# A nanobody against a frog ShKT domain protein

The target was a ShKT domain-containing protein from Anura, the frogs and toads.

Target sequence: MRLYRSIGGRPVDIKQENIKKMKTVSFSALSTKNKKIQDIIVNTHNILRSSVDPPATNMLKMHWNKEAAKTAEKWAKLCLQNHSPKEIRVTSKFRCGENLYFSTFKTAWEDVINAFFSEREDFVYGKGGKRPGLEIGHYTQLMWYRTHQIGCYVHKCPQSLYRYSYVCHYCPAGNTGNLKVPYKAGLRCADCRGSCDKGLCSKYSAACESVDKHKCMCKANSCPYQDKFKNCEEFNVDGACAKDKALKYDCPATCLCTNKQIK

Starting nanobody: QVQLQESGGGLVQPGGSLRLSCTASESSYRILYWGWYRQISGKERELVARIRTIGDDTDYSDSVKGRFTITRDNTKNTVYLQMNSLKRGDTAVYYCNADLWRGSFVLDIWGQGTQVTVSS

Computed backbone of the complex, before any changes:
């Protein structure tokens, strides 16, 4: 049974604009300054993340992030229509990943996100792409377990044939390790006991998801740090994090986050 | 360069059936959507049916719902439109449409059209 809904129920009508007779959807209706649009982007991501096959033990729930939306806005407005440099998609806490969608016509955000998801048909969990050279990076970023913040922007680039530039920034960045396993397969939420929200690891435990979570003495399920190297966990043996300041500096998620946090 | 080739149009009596096919010439692109549109003489081109390839979600215009069925075959890069219980008002040029995905770019392409005529 499908549970998702397209924005406006008429995003298919956007394609009629390419025939020059359609005037039903304004560009401003796609603005991510609108909370309703932000919610659609977040909810569409979370629906897809919660329904992965095989199931995920450690898939974090995504939330809207204003800083990530701002970095996406800055990049989209340049109309360069390629990937941004990593150093410009940085928030106060994280380096961020990026998914891009460039089209000749206005597209509903649910359809943009489903385009990222469509690369699943070329993806085999544990193996990566079915064949060499297939693009799977939009899908693996979408399904990256530790990414828990998203911000997006759409800009009209009038000098391009692909005049609609959609940019999403994902924080912390995905695709920073083994793309063949964007999340850990197993029983849903096994890595976040007591903190499962419809198959996703919530930001805080169930005890701390009360009305006033500021009164809880609890740690977030997410790790506030990001490792510089994909092999950081190989070096954390025999108390190395306590003994080696360089390891702690280069591998802060490995060294400073608990085993109960999604790192 | 990707091209769409329609086939299966023709002359049919009211109440009859036709099956349209559309094949994409190249497999290097991922197709996000297939669509069938039609242009009735003197009118704007209108959506008839479309299918999203991920999940096979379909959408039909009210005028054809229950009579027309869109399907696809990924192994053949082909979309079909089964048209049953045809009416004189279904007479139109039918166009195949596809949204192609590659490298973060979406390209909207159209076939040349195939004539469907419903008359006694």
């Amino acid at each position: 049974m499908r549970l998702y809904r397209s924005i406006g129920g008429r995003p298919v009508d956007i394609k009629q604009e390419n025939i020059k007779k359609m005037k039903t959807v304004s560009f401003s209706a796609l603005s991510t300054k609108n909370k309703k649009i932000q919610d659609i982007i977040v909810n569409t991501h979370n629906i897809l993340r919660s329904s992965v096959d095989p199931p995920a033990t450690n898939m974090l729930k995504m939330h809207w992030n204003k800083e990530a939306a701002k970095t996406a806005e800055k990049w989209a407005k340049l109309c360069l229509q390629n990937h941004s440099p990593k150093e410009i998609r940085v928030t106060s806490k994280f380096r961020c990943g990026e998914n891009l969608y460039f089209s000749t016509f206005k597209t509903a955000w649910e359809d943009v996100i489903n385009a990222f998801f469509s690369e699943r048909e070329d993806f085999v969990y544990g193996k990566g792409g079915k064949r060499p050279g297939l693009e799977i990076g939009h899908y693996t970023q979408l399904m990256w377990y530790r990414t828990h913040q998203i911000g997006c922007y759409v800009h009209k680039c009038p000098q391009s044939l692909y005049r609609y530039s959609y940019v999403c920034h994902y924080c912390p960045a995905g695709n920073t390790g083994n793309l063949k396993v964007p999340y850990k397969a197993g029983l849903r939420c096994a890595d976040c006991r007591g903190s499962c929200d419809k198959g996703l690891c919530s930001k805080y435990s169930a005890a701390c998801e009360s009305v006033d979570k500021h009164k809880c003495m609890c740690k977030a399920n997410s790790c506030p740090y990001q490792d510089k190297f994909k092999n950081c966990e190989e070096f954390n043996v025999d108390g190395a994090c306590a003994k080696d300041k360089a390891l702690k500096y280069d591998c802060p998620a490995t060294c400073l986050c608990t085993n109960k946090q999604i790192k | 360069q990707v091209q769409l080739q329609e086939s299966g149009g023709g002359l049919v009596q009211p109440g009859g059936s036709l099956r349209l096919s559309c094949t994409a010439s190249e497999s290097s692109y991922r197709i996000l959507y297939w669509g069938w549109y039609r242009q009735i003489s003197g009118k704007e081109r209108e959506l008839v049916a479309r299918i999203r390839t991920i999940g096979d979600d379909t959408d039909y215009s009210d005028s054809v719902k229950g009579r027309f069925t869109i399907t696809r075959d990924n192994t053949k890069n082909t979309v079909y439109l089964q048209m049953n219980s045809l009416k004189r008002g279904d007479t139109a040029v039918y166009y195949c449409n596809a949204d192609l995905w590659r490298g973060s770019f979406v390209l909207d392409i159209w076939g040349q059209g195939t004539q469907v005529t419903v008359s006694s």

Residues are numbered sequentially along each chain, without an antibody scheme. Every structure and binding outcome here was computed, and nothing was measured.

The nanobody began with CDR3 alongside a target strand, its Ser104 and Val106 making backbone hydrogen bonds with target Phe102. Binder Trp101 lay among target Tyr101, Ala115, Phe116 and His138. From CDR1 and CDR2, Arg30 and Arg52 formed salt bridges to target Asp122 and Asp111, respectively.

## 1. Tyr33→Asp, Arg50→Lys, Arg52→Lys, Ser104→Ala

This variant came out far behind the start in the prediction. It could not be placed reliably, so its contacts are unknown. Tyr33 and Arg52 had both engaged target Asp111, and Ser104 had hydrogen-bonded to target His138, but no single swap can be blamed.

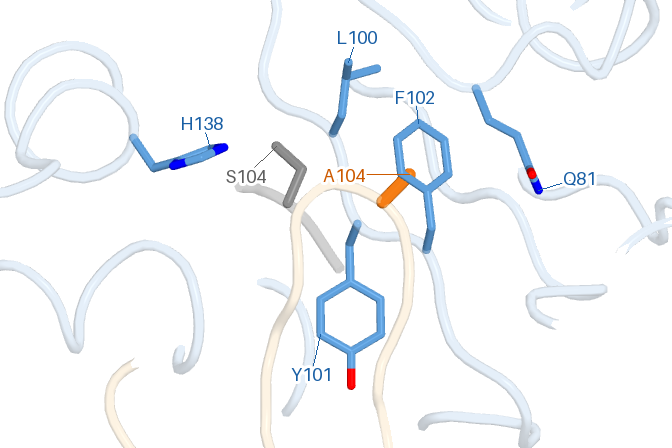
Ser104→Ala, overlaid on the earlier pose near target Phe102 and His138, with old side chains gray, new ones orange and target residues blue. Throughout, dashed lines are the polar contacts of just the one model drawn; the discussion ignores those that don't recur across predictions.

## 2. Tyr33→Asp, Asp99→Gly, Leu107→Ile

Predicted binding was about unchanged, and the start remained the working design. Position 33 let go of target Asp111, and position 99 of target Phe105. In a shifted pose, Ile107 leaned on target Tyr162 and framework Tyr37 met target Lys20, perhaps compensating.

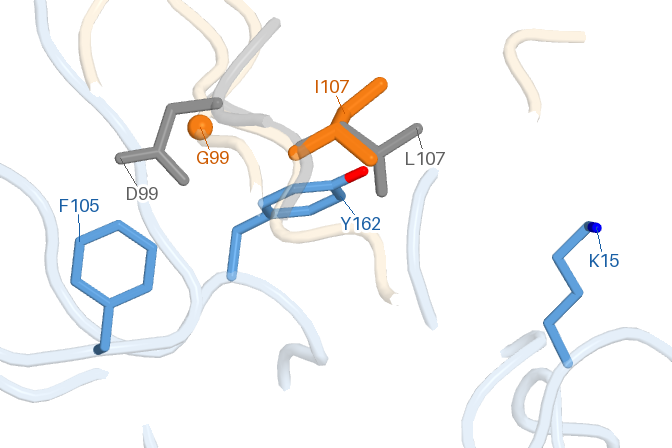
Leu107→Ile and Asp99→Gly, with target Phe105 and Tyr162.

## 3. Tyr29→Ser

This CDR1 swap gave a better predicted binder, which became the working design. The tyrosine had made no lasting contact, whereas the serine rested against target Glu121. The pose shifted: Arg30 reached target Glu119 and the Glu135 backbone, and Leu32 met target Tyr101, while Ile54 left target Phe117 and Ser118. The smaller side chain probably let CDR1 settle more snugly.

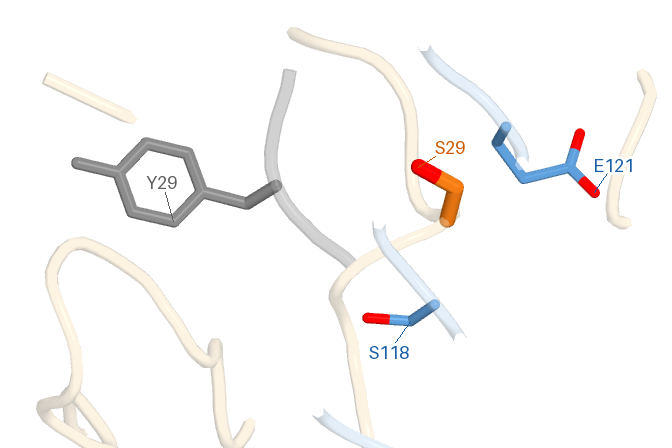
Tyr29→Ser beside target Ser118 and Glu121, with the old binder overlaid on the new pose.

## 4. Ser29→Arg, Leu32→Met, Asn97→Ala

The variant fell behind in the prediction and was dropped. Arg29 added a salt bridge to target Glu121 and Met32 extended to target Asp111, but Ala97 lost the hydrogen bond to target Lys20. That loss, or renewed bulk at 29, may have outweighed the additions.

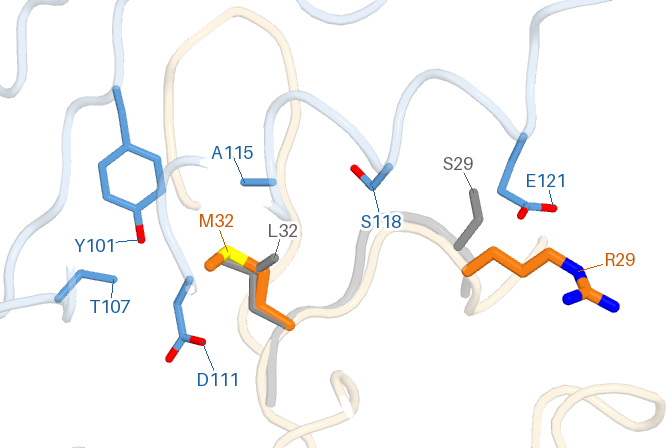
Leu32→Met and Ser29→Arg, with target Tyr101, Asp111, Ala115 and Glu121.

## 5. Arg52→Gly, Asp108→Gly

A poorer predicted binder resulted, and neither swap was kept. Arg52 had paired with target Asp111, and Asp108 with target Lys20 and Gln16. Glycine offered no charge for either salt bridge, and as the pose moved, Ser29 and Arg30 lost their recently gained contacts.

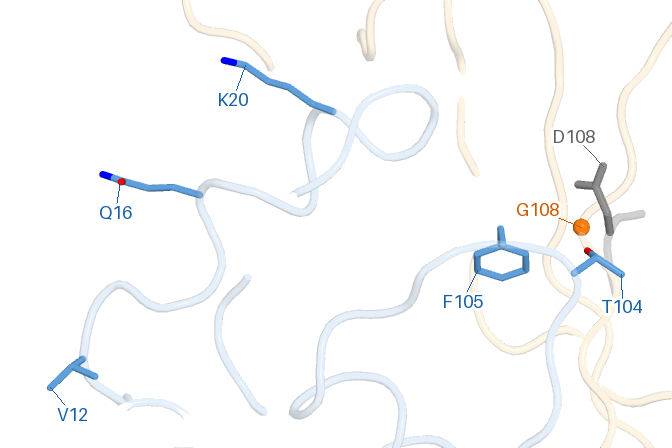
Asp108→Gly, near target Gln16, Lys20 and Phe105.

## 6. Leu100→Arg, Trp101→Phe, Ser104→Gly

This CDR3 variant finished level in the prediction and was not adopted. Phe101 held the tryptophan's contacts except target Glu119, suggesting that the smaller ring sufficed. Gly104 gave up the side-chain bond to target His138 but kept the backbone bond to target Phe102. Position 100 had no stable partner before or after.

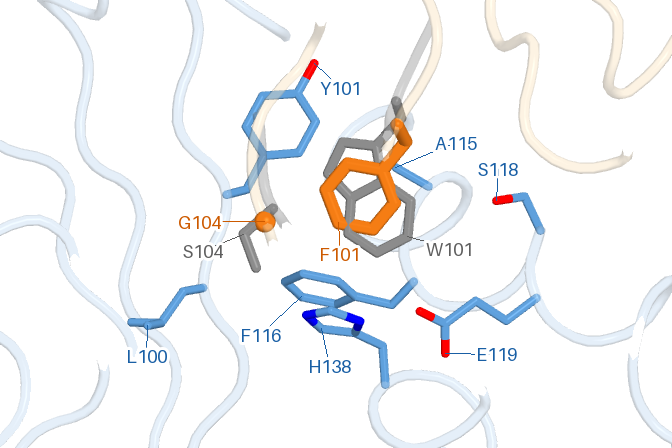
Trp101→Phe and Ser104→Gly, among target Tyr101, Ala115, Phe116 and His138.

## 7. Asn97→Thr, Ser104→Thr

The prediction put this pair far behind, and it was discarded. Thr97 lost the hydrogen bond to target Lys20, and Thr104 the one to target His138. Variant 6 had managed without the latter, so suspicion falls on the loss at 97 or on threonine's branch fitting awkwardly beside the strand.

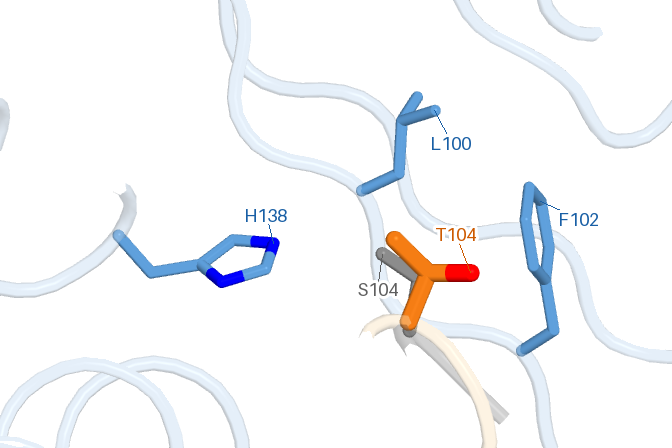
Ser104→Thr, beside target Leu100, Phe102 and His138.

## 8. Leu32→Ile, Ile54→Leu, Trp101→Phe, Ser104→Gly

These swaps came out ahead in the prediction, and all were carried forward. Phe101 and Gly104 behaved as in variant 6. Ile32 retained contact with target Tyr101, which Leu32 had lost in that variant, and Leu54 reached target Glu110 as well as Asn114. Binder Phe105 also met target Gln81. Better nonpolar fit at 32 and 54 is a plausible explanation, though neither swap was tested alone.

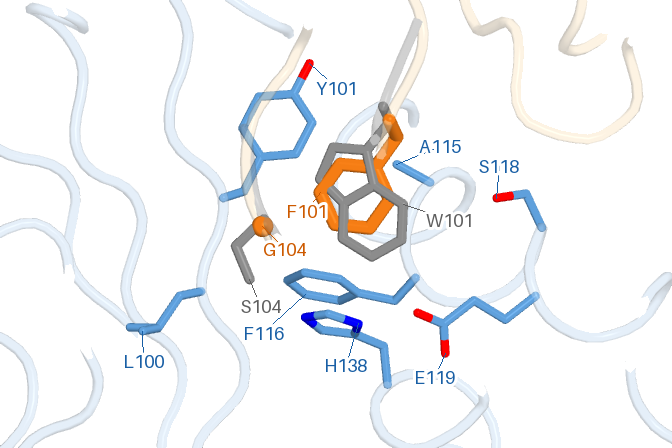
Trp101→Phe and Ser104→Gly, with target Leu100, Tyr101, Phe116 and His138.

## 9. Gly55→Asp, Asp56→Gly

Exchanging these CDR2 neighbors produced a better predicted binder and a new working design. Neither position held the target before or after, so direct contacts do not explain it. Elsewhere, Arg30 gained a salt bridge to target Glu119, and Tyr33 traded its hydrogen bond with target Asp111 for contact with Met22. Moving the glycine may have eased the loop's turn.

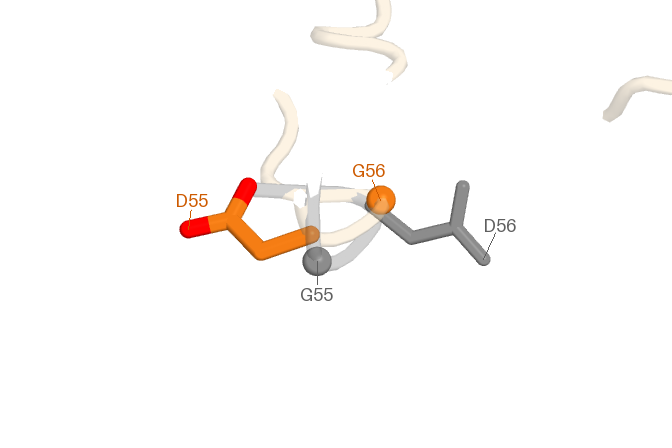
Gly55→Asp and Asp56→Gly, with no target residue near enough to draw.

## 10. Arg52→Thr

This swap left the design behind in the prediction, so arginine stayed. Threonine, short and neutral, only grazed target Asp111. Tyr33 regained its hydrogen bond to that aspartate, but apparently could not replace the salt bridge. Arg50 also lost its bond to the target Lys20 backbone.

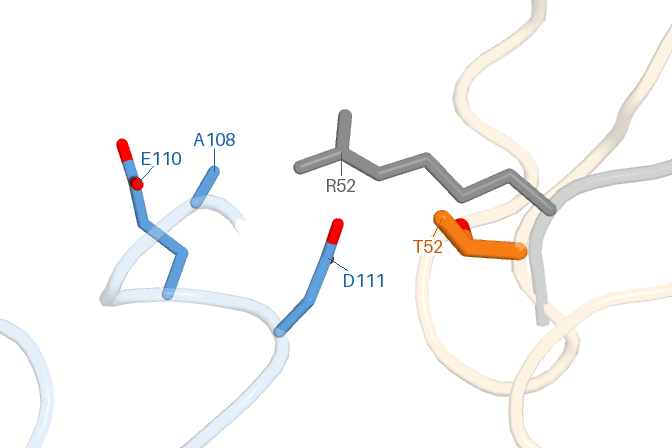
Arg52→Thr, near target Glu110 and Asp111.

## 11. Arg52→Ser, Phe101→Lys

The result was a far poorer predicted binder, and it was set aside. Ser52 lost target Asp111, although Arg50 took over the salt bridge in a shifted pose. Lys101 paired with target Glu119 but abandoned Tyr101, Phe116 and His138. The fall exceeded that of variant 10, suggesting that a charged chain was a poor substitute for a ring among these aromatics.

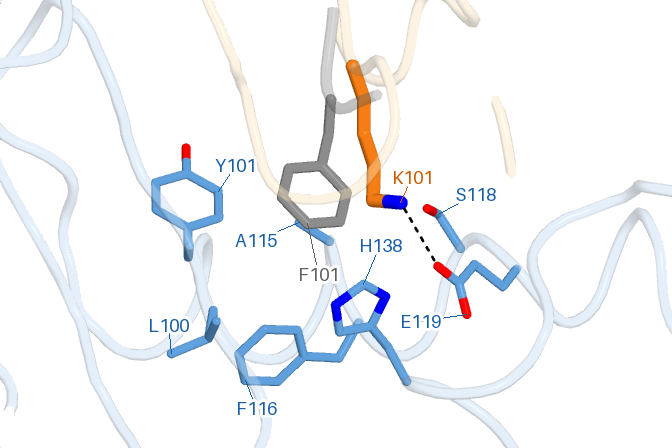
Phe101→Lys, with target Tyr101, Phe116, Glu119 and His138.

## 12. Thr53→Asn

The prediction scarcely moved, and threonine was retained. It had only brushed target Asn114, and asparagine found no regular partner. Binder Ser27 and Ser29 gained hydrogen bonds to target Glu121 while Ile32 slipped off target Tyr101, among changes that seemingly balanced.

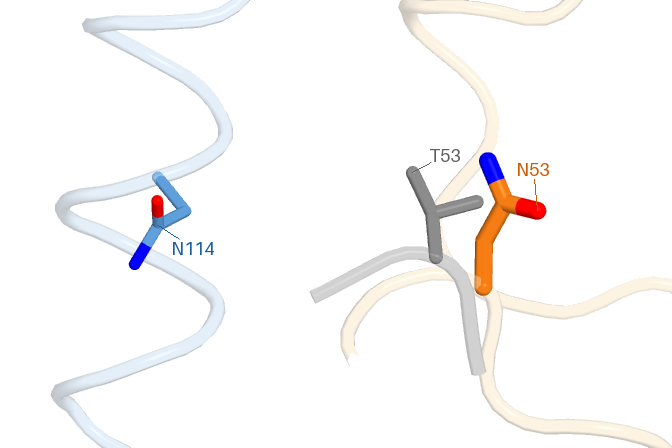
Thr53→Asn, beside target Asn114.

## 13. Arg50→Ile

This variant tied with the working design in the prediction and was not taken up. Isoleucine lost the arginine's hydrogen bond to the target Lys20 backbone and its contact with target Met22. Those interactions appeared dispensable.

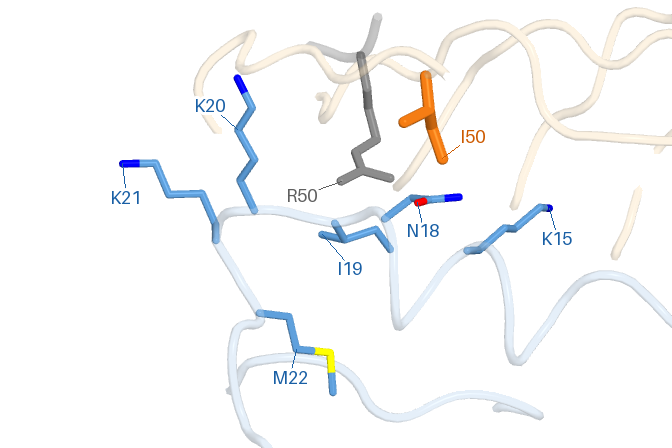
Arg50→Ile, facing the target stretch around Lys20 and Met22.

## 14. Tyr33→Phe, Asp57→Thr, Leu100→Tyr

The trio moved ahead in the prediction and became the working design. Phe33 stayed against target Phe105 but left Met22, Thr57 gave up a salt bridge to target Lys23, and Tyr100 made no persistent contact. These contacts do not account for the gain, which may have arisen within the binder's loops.

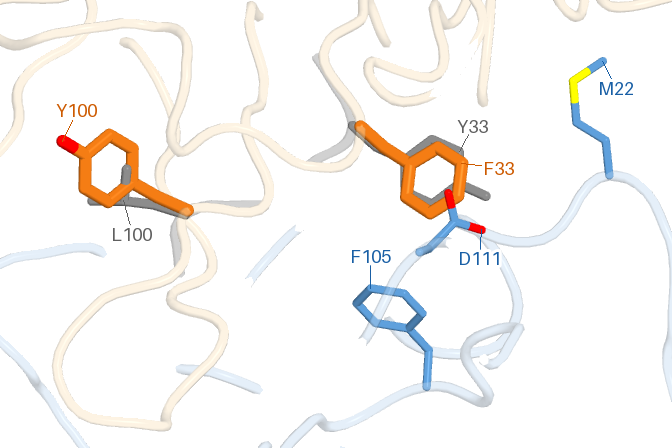
Tyr33→Phe and Leu100→Tyr, with target Met22, Phe105 and Asp111.

## 15. Ile32→Ser, Gly104→Ser, Leu107→Val

This was a poorer predicted binder, and it was dropped. Ser104 restored the hydrogen bond to target His138, but Ser32 lost target Tyr101 and Ala115, and Val107 lost a marginal touch on target Tyr162. Removing the nonpolar side chain at 32 seems the likeliest cost.

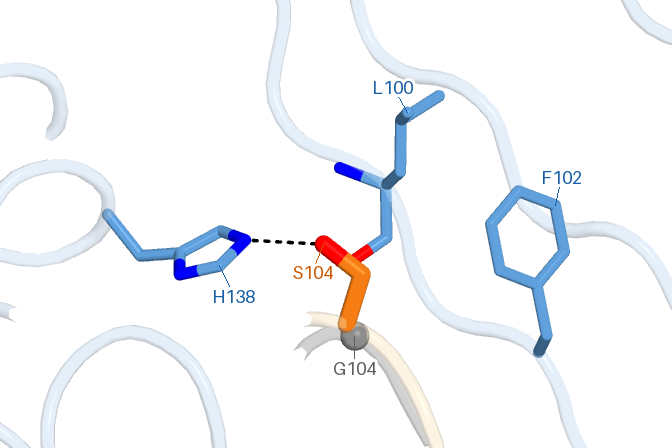
Gly104→Ser, beside target Leu100, Phe102 and His138.

## The final design

Variant 14 was the best overall, combining the swaps of variants 3, 8, 9 and 14. It came out far ahead of the start in the prediction, with a confidently modelled interface.

Final sequence: QVQLQESGGGLVQPGGSLRLSCTASESSSRIIFWGWYRQISGKERELVARIRTLDGTTDYSDSVKGRFTITRDNTKNTVYLQMNSLKRGDTAVYYCNADYFRGGFVLDIWGQGTQVTVSS

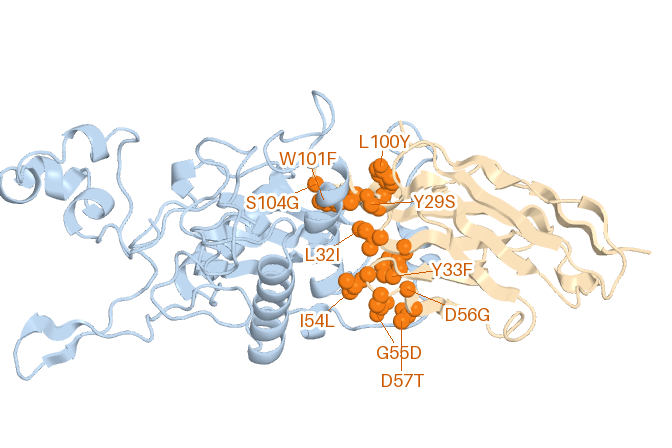
The final complex, with the target pale blue, the binder pale orange and side chains that differ from the start as orange spheres.

## What this target wants

The predictions favor a CDR3 whose backbone pairs with target Phe102 through binder positions 104 and 106, with glycine or serine at 104. They favor an aromatic ring at binder 101, among target Tyr101, Phe116 and His138, and a nonpolar side chain at 32, against target Tyr101 and Ala115.

Around that core, the favored design offered complementary charges: Arg52 for target Asp111, and Arg30 for target Glu119, Asp122 and Glu135, though position 30 was never varied. Binder Asn97, Asp99 and Asp108 surrounded target Lys20. Serine did better than tyrosine at 29, while 50 and 53 tolerated the swaps tried.

The clearest thing to avoid is replacing Arg52, since every variant that did so fell behind in the prediction. Lysine at 101, serine at 32, threonine at 104 and loss of Asn97 also warrant caution, although each was seen only alongside other swaps.